User: A tyrosine sits on a helix of this tail protein, just ahead of a loop, and a nanobody lies against both. How do edits to the nanobody change that interface?

The target sequence: MPITSTAEARNIMNNMAYEGIVAGAIQFVGDEKLTVPEGNIDWCRVQITHVVGNQETLANFNGVRRYNRTGTIIVQCFAPLSDRGFSRAEALAEQAVKVYEGKAGAGGIWFRNVRSVEVGAADGWHQFNAIAEFDYSIKR

The starting nanobody: QVQLQESGGGLVQAGGSLRLSCAASGSSISKYLATWYRQAPGKQREWVATMNLKGMTAYASSVEGRFTLSRDNAKNTVYLQMNSLKPEDTAVYYCNLSGIKGSYWGQGTQVTVSS

Here is the predicted structure of the unmutated complex.
């Protein structure tokens, strides 16, 4: 099924993370208030930011047009500072990389430059990020 | 609505084993992250283990290597096999099924490990 809205694309990409990552908690940036978990837990936060939209084609039969959308998905991956937390945060980010690297989402979402980035340690957590750039088309 | 029914807790000597069950009704467990938490008196609730929709598992460092999380989709049940139990594993264990929005909790089952 073709993608018809940015909200639909966001749901597809969130669902890919939800299905492909295992952690004590996975949070999705949006309407819900985000909280920092407490205690000995490995967790992720998924943030999707659309950056650019443009029209790829002129109208074809019956006025249908294609609009390109691009953006970035970041999966922030956290583990406590103790008991191999560095390695666990790193491993969690690698799970997230595997979710998107070489994959297409439903409706033709493409991911590029999928990578893991060490962020460091702060506020009780080791952190790594998985980062991907995405694009897809909307028809309307 | 999803309803969860936990069982399998009890009293066991250190070094022993228990198998906890979390039976769900009202929806398939394969739609949710399945998580066990535990809470000892006077302590914060502690994450124990999670299984995602595809059956991948993650464990808290305090239980890794001793506890095994599994599921039986036909019985719509999640299991926590607890081996090599220690007195510090004594707690009420809670099952949670979590979606993108909202979650469901079991009633808890007591596990007591005597020295």
């Amino acid at each position: 099924m073709p993608i018809t809205s940015t909200a639909e694309a966001r749901n597809i990409m969130n669902n890919m993370a939800y299905e492909g990552i295992v952690a004590g908690a996975i949070q999705f940036v949006g309407d819900e208030k985000l909280t920092v978990p407490e205690g000995n837990i490995d967790w992720c936060r998924v943030q999707i930011t659309h950056v650019v939209g443009n029209q790829e084609t002129l109208a074809n039969f019956n006025g249908v047009r294609r609009y390109n959308r691009t953006g970035t998905i970041i999966v922030q991956c956290f583990a406590p500072l103790s008991d191999r937390g560095f390695s666990r945060a790193e491993a969690l980010a690698e799970q997230a990389v595997k979710v998107y690297e070489g994959k297409a989402g439903a409706g033709g979402i493409w991911f590029r430059n999928v990578r893991s980035v060490e962020v460091g340690a702060a506020d009780g957590w080791h952190q790594f990020n998985a980062i991907a750039e995405f694009d897809y088309s909307i028809k309307r | 609505q999803v309803q969860l029914q936990e069982s399998g807790g009890g009293l066991v000597q250190a070094g022993g084993s228990l198998r906890l069950s979390c039976a769900a009704s009202g929806s398939s467990i394969s739609k949710y992250l399945a998580t066990w938490y535990r809470q000892a008196p006077g302590k914060q609730r502690e994450w124990v283990a999670t299984m995602n929709l595809k059956g991948m598992t993650a464990y808290a460092s305090s239980v890794e290597g001793r506890f095994t999380l599994s599921r039986d989709n036909a019985k719509n049940t999640v299991y926590l096999q607890m081996n090599s139990l220690k007195p510090e594993d004594t707690a009420v264990y809670y099952c949670n099924l979590s979606g993108i929005k909202g979650s469901y909790w079991g009633q808890g089952t007591q596990v007591t490990v005597s020295s």

Expert: That tyrosine is target Tyr18, touched by all three binder CDRs. CDR2 also follows target Glu19 to Ala23, while the framework reaches target Glu38 to Asp42 and Arg84. Numbering is sequential along each chain, not by an antibody scheme. All structures and binding changes here are computed predictions, not measurements.

User: What do Asn52Trp and Met56Val do in CDR2?

Expert: They are expected to hurt badly. Binder Asn52 hydrogen-bonds to the backbone of target Glu19 and Ile21, while Met56 rests on target Gly20 and Val22. The variant has no reliable placement, so neither edit can be singled out.

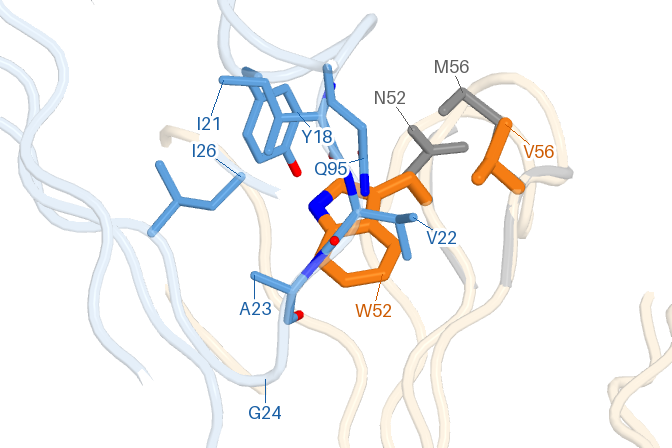
Asn52Trp and Met56Val overlaid on the earlier pose near target Ile21 and Val22, with old side chains gray, new ones orange and target residues blue. Dashes in these pictures mark polar contacts in a single prediction; the text follows the consensus of the predictions, so the two can differ.

User: And Asn52Met with Thr57Ile?

Expert: Computed binding goes far down, with no dependable pose. Binder Thr57 only grazes target Val22, whereas methionine at 52 lacks the amide that bonds to the loop. That makes 52 the likelier cause, though this pair cannot prove it.

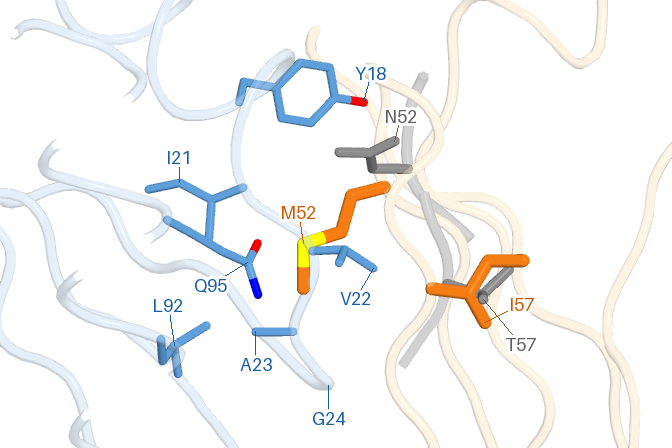
Asn52Met and Thr57Ile overlaid on the earlier pose near target Ile21 and Val22.

User: What about Leu33Met in CDR1 and Leu53Trp in CDR2?

Expert: The modelled interface deteriorates sharply. Both leucines lie against target Tyr18, and Leu53 also meets target Glu19. The replacements keep those contacts, and Met33 adds a backbone hydrogen bond to Tyr18, so the contacts leave the drop unexplained.

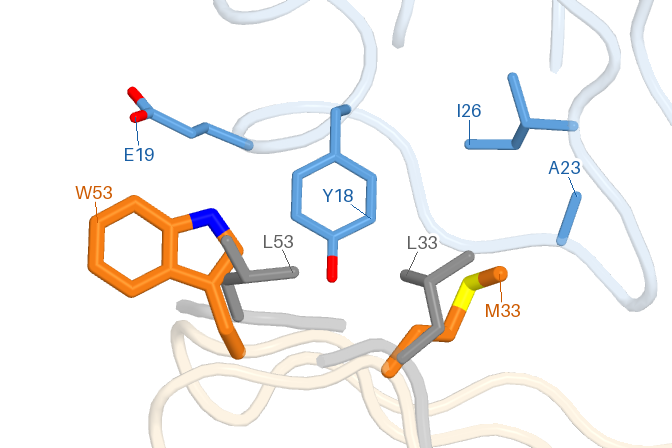
Leu33Met and Leu53Trp beside target Tyr18 and Glu19.

User: How do Asn52Ile and Leu53Tyr fare?

Expert: This design is much less likely to bind, by the model, and its position is uncertain. Isoleucine cannot make the amide's hydrogen bonds, and tyrosine brings a larger ring beside target Tyr18. Either could contribute.

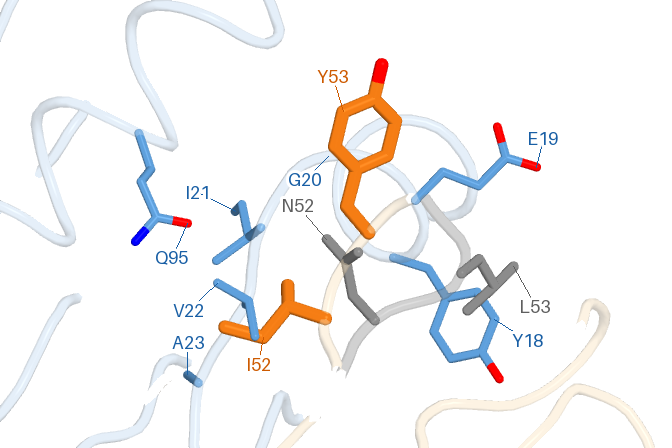
Asn52Ile and Leu53Tyr overlaid on the earlier pose along target Tyr18 to Ala23.

User: Suppose the edits are Thr50Val and Leu53Val.

Expert: Computed binding goes down steeply. Binder Thr50, in CDR2, hydrogen-bonds to the backbone of target Ala23. Valine has a similar shape without the hydroxyl and loses that bond, while Val53 keeps leucine's partners. In the framework, Tyr37 gains a bond to target Gly24, but Gln44 and Ser61 lose theirs to target Glu38 and Asn40.

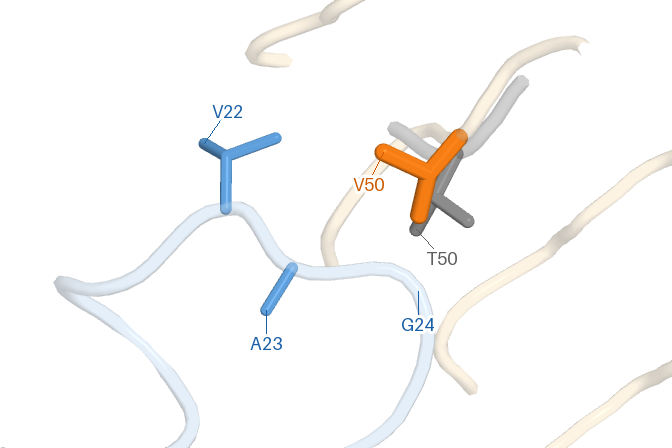
Thr50Val beside target Val22, Ala23 and Gly24.

User: What happens with Thr35Phe in CDR1 and Lys54Val in CDR2?

Expert: The pair is expected to hurt greatly, and no trustworthy pose emerges. Binder Thr35 just brushes target Gly24, where a ring might not fit. Valine at 54 removes a positive side chain lying against the acidic target Glu19. Both explanations are guesses.

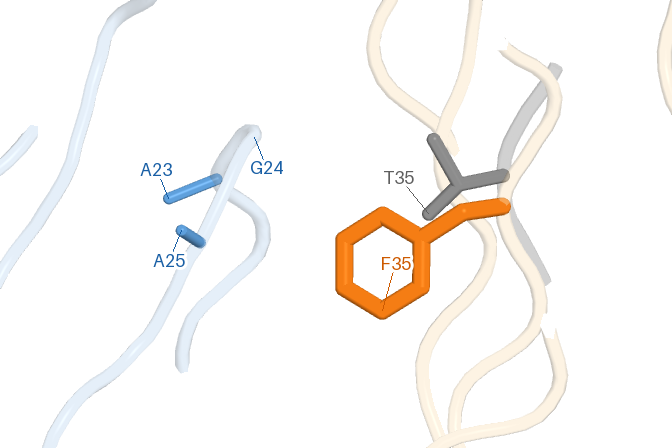
Thr35Phe near target Ala23, Gly24 and Ala25.

User: And Asn52Thr alone?

Expert: Binding is far less likely, by the model, which cannot settle on a placement. This isolates position 52. Threonine is small and polar too, so the target backbone at Glu19 and Ile21 probably needs the particular reach and geometry of asparagine's amide.

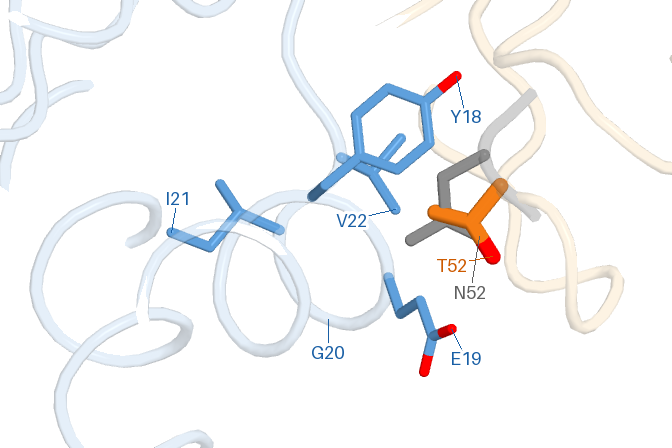
Asn52Thr beside target Glu19, Gly20 and Ile21.

User: In CDR3, what does Ser98Gly do?

Expert: Computed binding goes down. The binder's backbone hydrogen bond from 98 to target Tyr18 survives, but the framework bonds to target Glu38 and Asn40 disappear. Glycine may loosen CDR3, although the link to those other contacts is unclear.

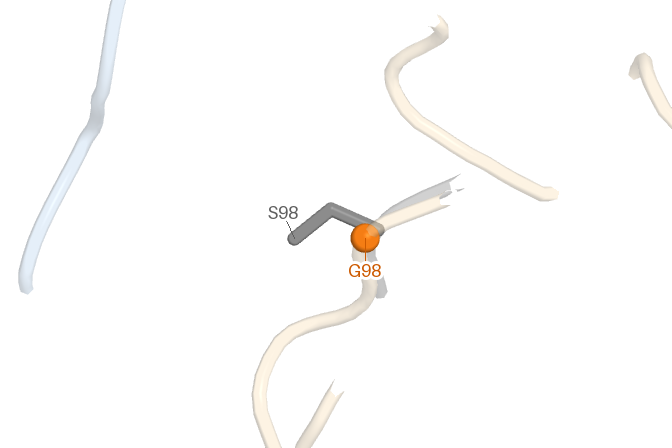
Ser98Gly, with no target residue close enough to be drawn.

User: What about Gly99Ser and Ile100Tyr, also in CDR3?

Expert: The modelled interface deteriorates a great deal. Ser99 gains a backbone hydrogen bond to target Tyr18, which glycine hardly touches. Ile100 sits against target Tyr18 and Phe28; tyrosine keeps Phe28 but trades Tyr18 for target Asn11 and Asn14. That trade may be costly, though neither edit is isolated.

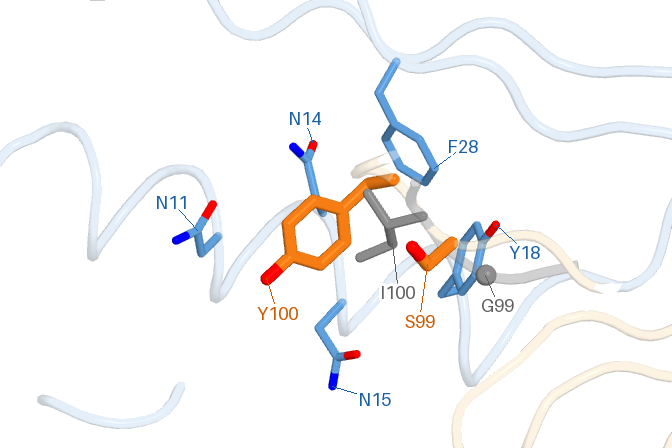
Ile100Tyr and Gly99Ser near target Asn11, Asn14, Tyr18 and Phe28.

User: How does Leu53His fare on its own?

Expert: It is expected to hurt severely. Histidine still meets target Tyr18 and Glu19, but the framework contacts change. Binder Gln44 and Ser61 lose hydrogen bonds to target Glu38, Asn40 and Asp83, while Tyr37 and Trp47 pick up target Ile41 and Gly39. Perhaps a rigid ring here shifts how the nanobody sits.

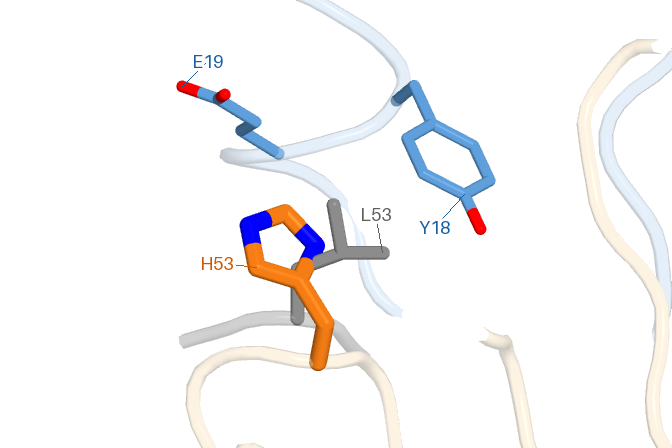
Leu53His beside target Tyr18 and Glu19.

User: And Leu33Gln?

Expert: Computed binding goes up, and this becomes the running best. Leucine presses against target Tyr18, whereas glutamine only skims it. A polar side chain may suit this spot better, but no new contact accounts for the gain.

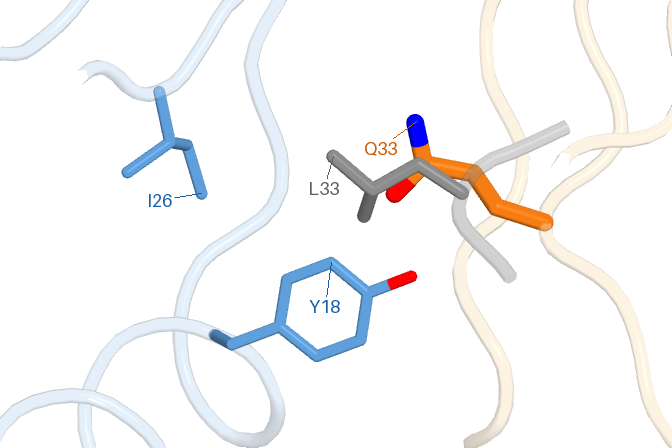
Leu33Gln near target Tyr18 and Ile26.

User: With Gln33 in place, what do Lys54Leu and Ala58Met do in CDR2?

Expert: They make binding much less likely, by the model, and leave the pose unresolved. Leucine removes the positive charge beside target Glu19, and methionine puts a long chain where alanine rests on target Val22. Their effects cannot be separated.

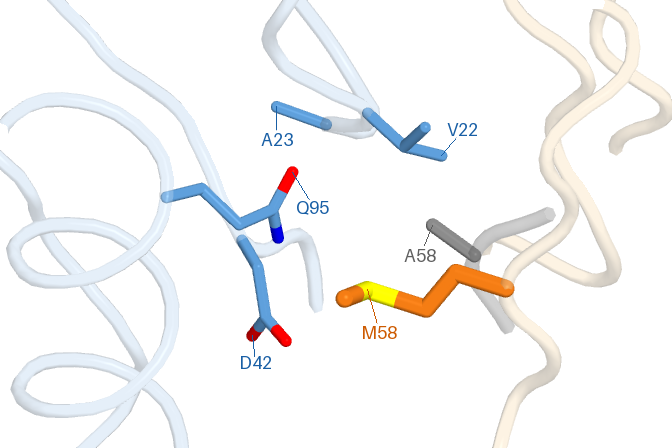
Ala58Met near target Val22, Ala23 and Asp42.

User: What about Tyr59Pro in CDR2 with Gly99Asn?

Expert: The modelled interface improves, and both edits join the running best. Proline gives up tyrosine's faint touch on target Asp42, while Asn99 gains a backbone hydrogen bond to target Tyr18. Binder Thr50, Leu53 and Ile100 regain contacts with target Ala23, Glu19 and Phe28, though Met56 leaves target Gly20. Both edits restrict backbone motion, which might steady the loops.

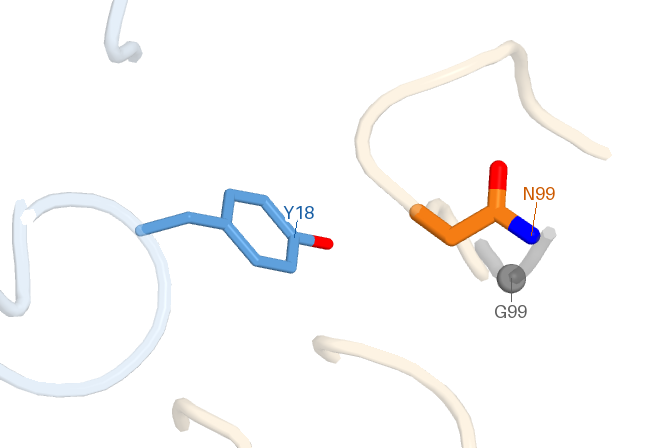
Gly99Asn beside target Tyr18.

User: On that design, what does Asn52Phe do?

Expert: Computed binding goes far down, and no credible pose remains. Phenylalanine cannot reproduce the hydrogen bonds to target Glu19 and Ile21. As with threonine, losing the amide seems to be the problem.

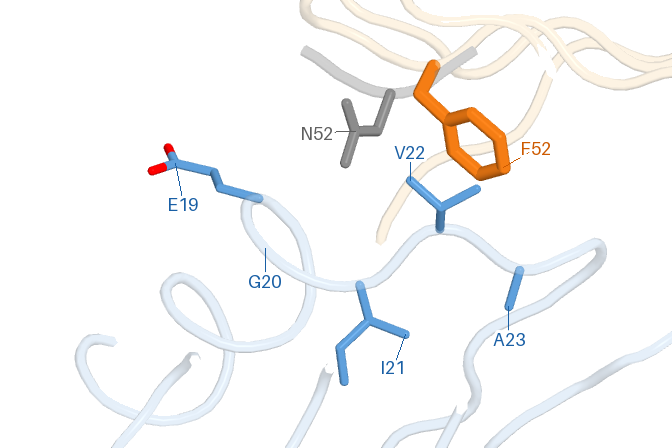
Asn52Phe beside target Glu19, Ile21 and Val22.

User: And Thr57Gly?

Expert: That edit is expected to hurt. Both residues make only glancing contact with target Val22, so the contacts offer no explanation. A branched side chain may help hold this part of CDR2 in shape.

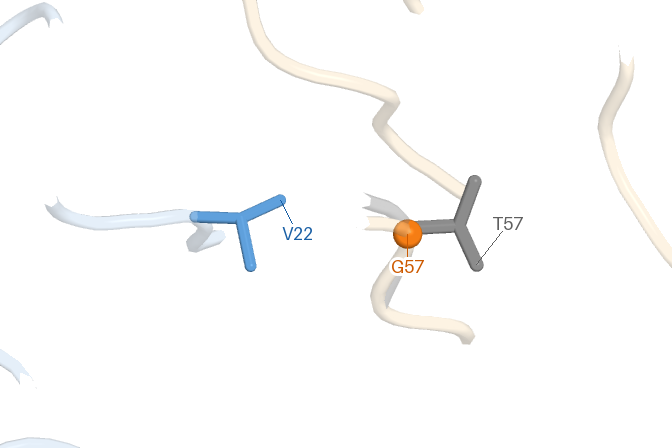
Thr57Gly near target Val22.

User: How about Thr57Ile with Ile100Arg?

Expert: This design is more likely to bind, by the model, and becomes the running best. Ile57 merely grazes target Val22, like threonine. Ile100 by now rests only on target Phe28; arginine lies against Phe28 and Tyr18, hydrogen-bonds to target Asn11 and Asn15, and forms a salt bridge with target Asp31. Its long stem and charged tip suit this aromatic and polar patch, so it plausibly drives the gain, though it is never tried alone.

Elsewhere, binder Met56 returns to target Gly20 and Ser61 meets target Arg88. Leu53 leaves target Glu19, and Asn99 loses its bond to Tyr18.

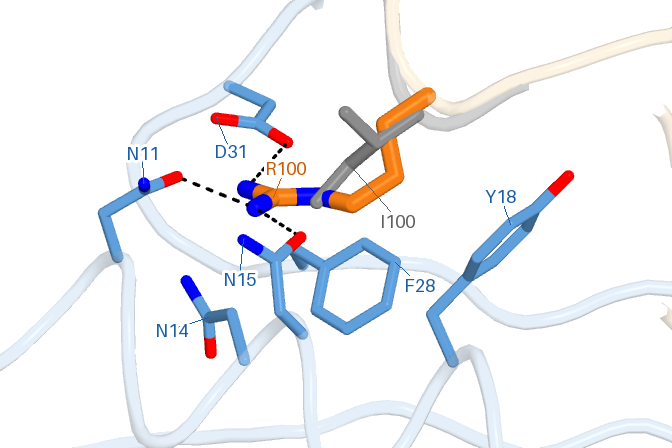
Ile100Arg among target Asn11, Asn15, Tyr18, Phe28 and Asp31.

User: From there, what do Gln33Val and Asn52Tyr do?

Expert: The modelled interface deteriorates drastically, with no convincing placement. Valine replaces a polar residue that skims target Tyr18, and tyrosine removes the amide bonded to the target loop. The single edits at 52 suggest that the second change could be enough.

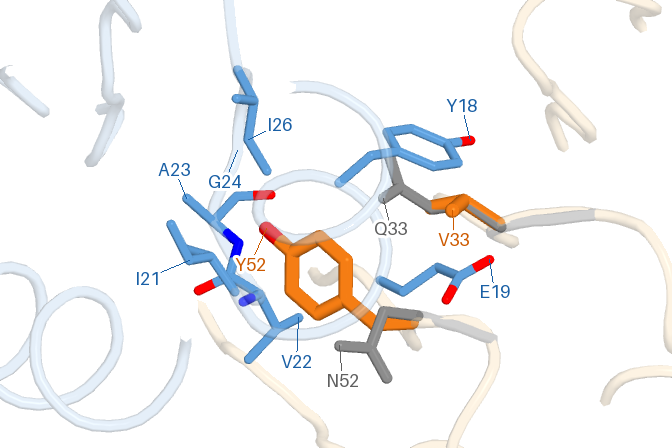
Asn52Tyr and Gln33Val overlaid on the earlier pose near target Tyr18, Glu19 and Ile21.

User: And Leu53Thr with Ala58Ile?

Expert: Computed binding stays about level, so the running best stands. Threonine has only a light touch on target Tyr18 and Glu19, where leucine rests on Tyr18. Isoleucine extends alanine's contact with target Val22 to Ala23 and Asp42, while binder Thr50 loses its bond to Ala23. Gains and losses may cancel.

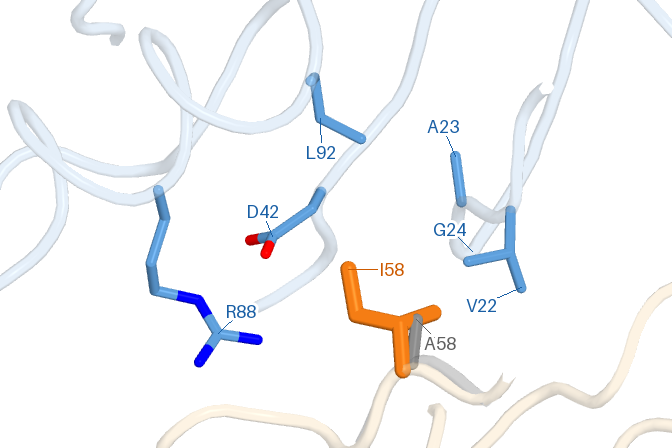
Ala58Ile near target Val22, Ala23 and Asp42.

User: Which design is best overall?

Expert: The one carrying Leu33Gln, Thr57Ile, Tyr59Pro, Gly99Asn and Ile100Arg. Its predicted binding is far better than the start's, and its interface is modelled with confidence.

Its sequence: QVQLQESGGGLVQAGGSLRLSCAASGSSISKYQATWYRQAPGKQREWVATMNLKGMIAPASSVEGRFTLSRDNAKNTVYLQMNSLKPEDTAVYYCNLSNRKGSYWGQGTQVTVSS

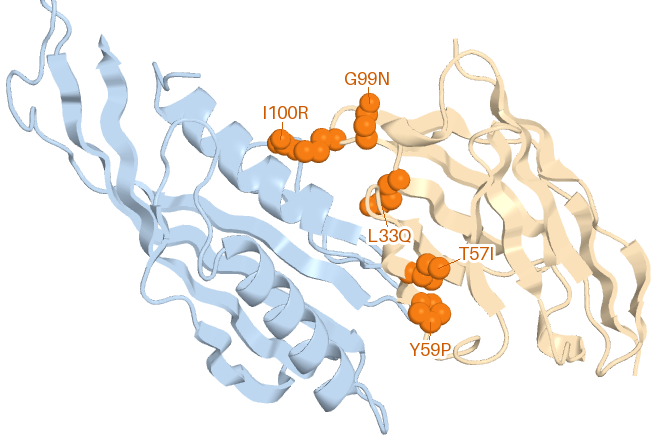
The final complex, with the target pale blue, the binder pale orange and the changed side chains as orange spheres.

User: What does this target want from a binder?

Expert: The predictions favor a CDR2 that pairs with the target loop's backbone. Binder Asn52 is central, bonding to target Glu19 and Ile21, and Thr50 adds a hydroxyl for target Ala23. Around them, binder Leu53 covers target Tyr18, Lys54 lies by Glu19, and Met56 and Ala58 rest on Val22.

Near target Tyr18, they favor polar glutamine at binder 33, serine at 98 and, in combination with other edits, asparagine at 99 and arginine at 100, whose charge reaches target Asp31. Isoleucine at 57 and proline at 59 accompany gains, with Pro59's backbone finally bonding to target Arg88. The framework contributes Trp47 against target Gly24, Ile41 and Asp42, hydrogen bonds from Gln44 and Ser61, and salt bridges from Glu64 to target Arg84 and Arg88.

The predictions argue against replacing Asn52, putting a ring at 53, or using glycine at 57 or 98. Hydrophobic replacements at 35, 50 and 54 also fare poorly, but only in pairs, so that warning is less certain.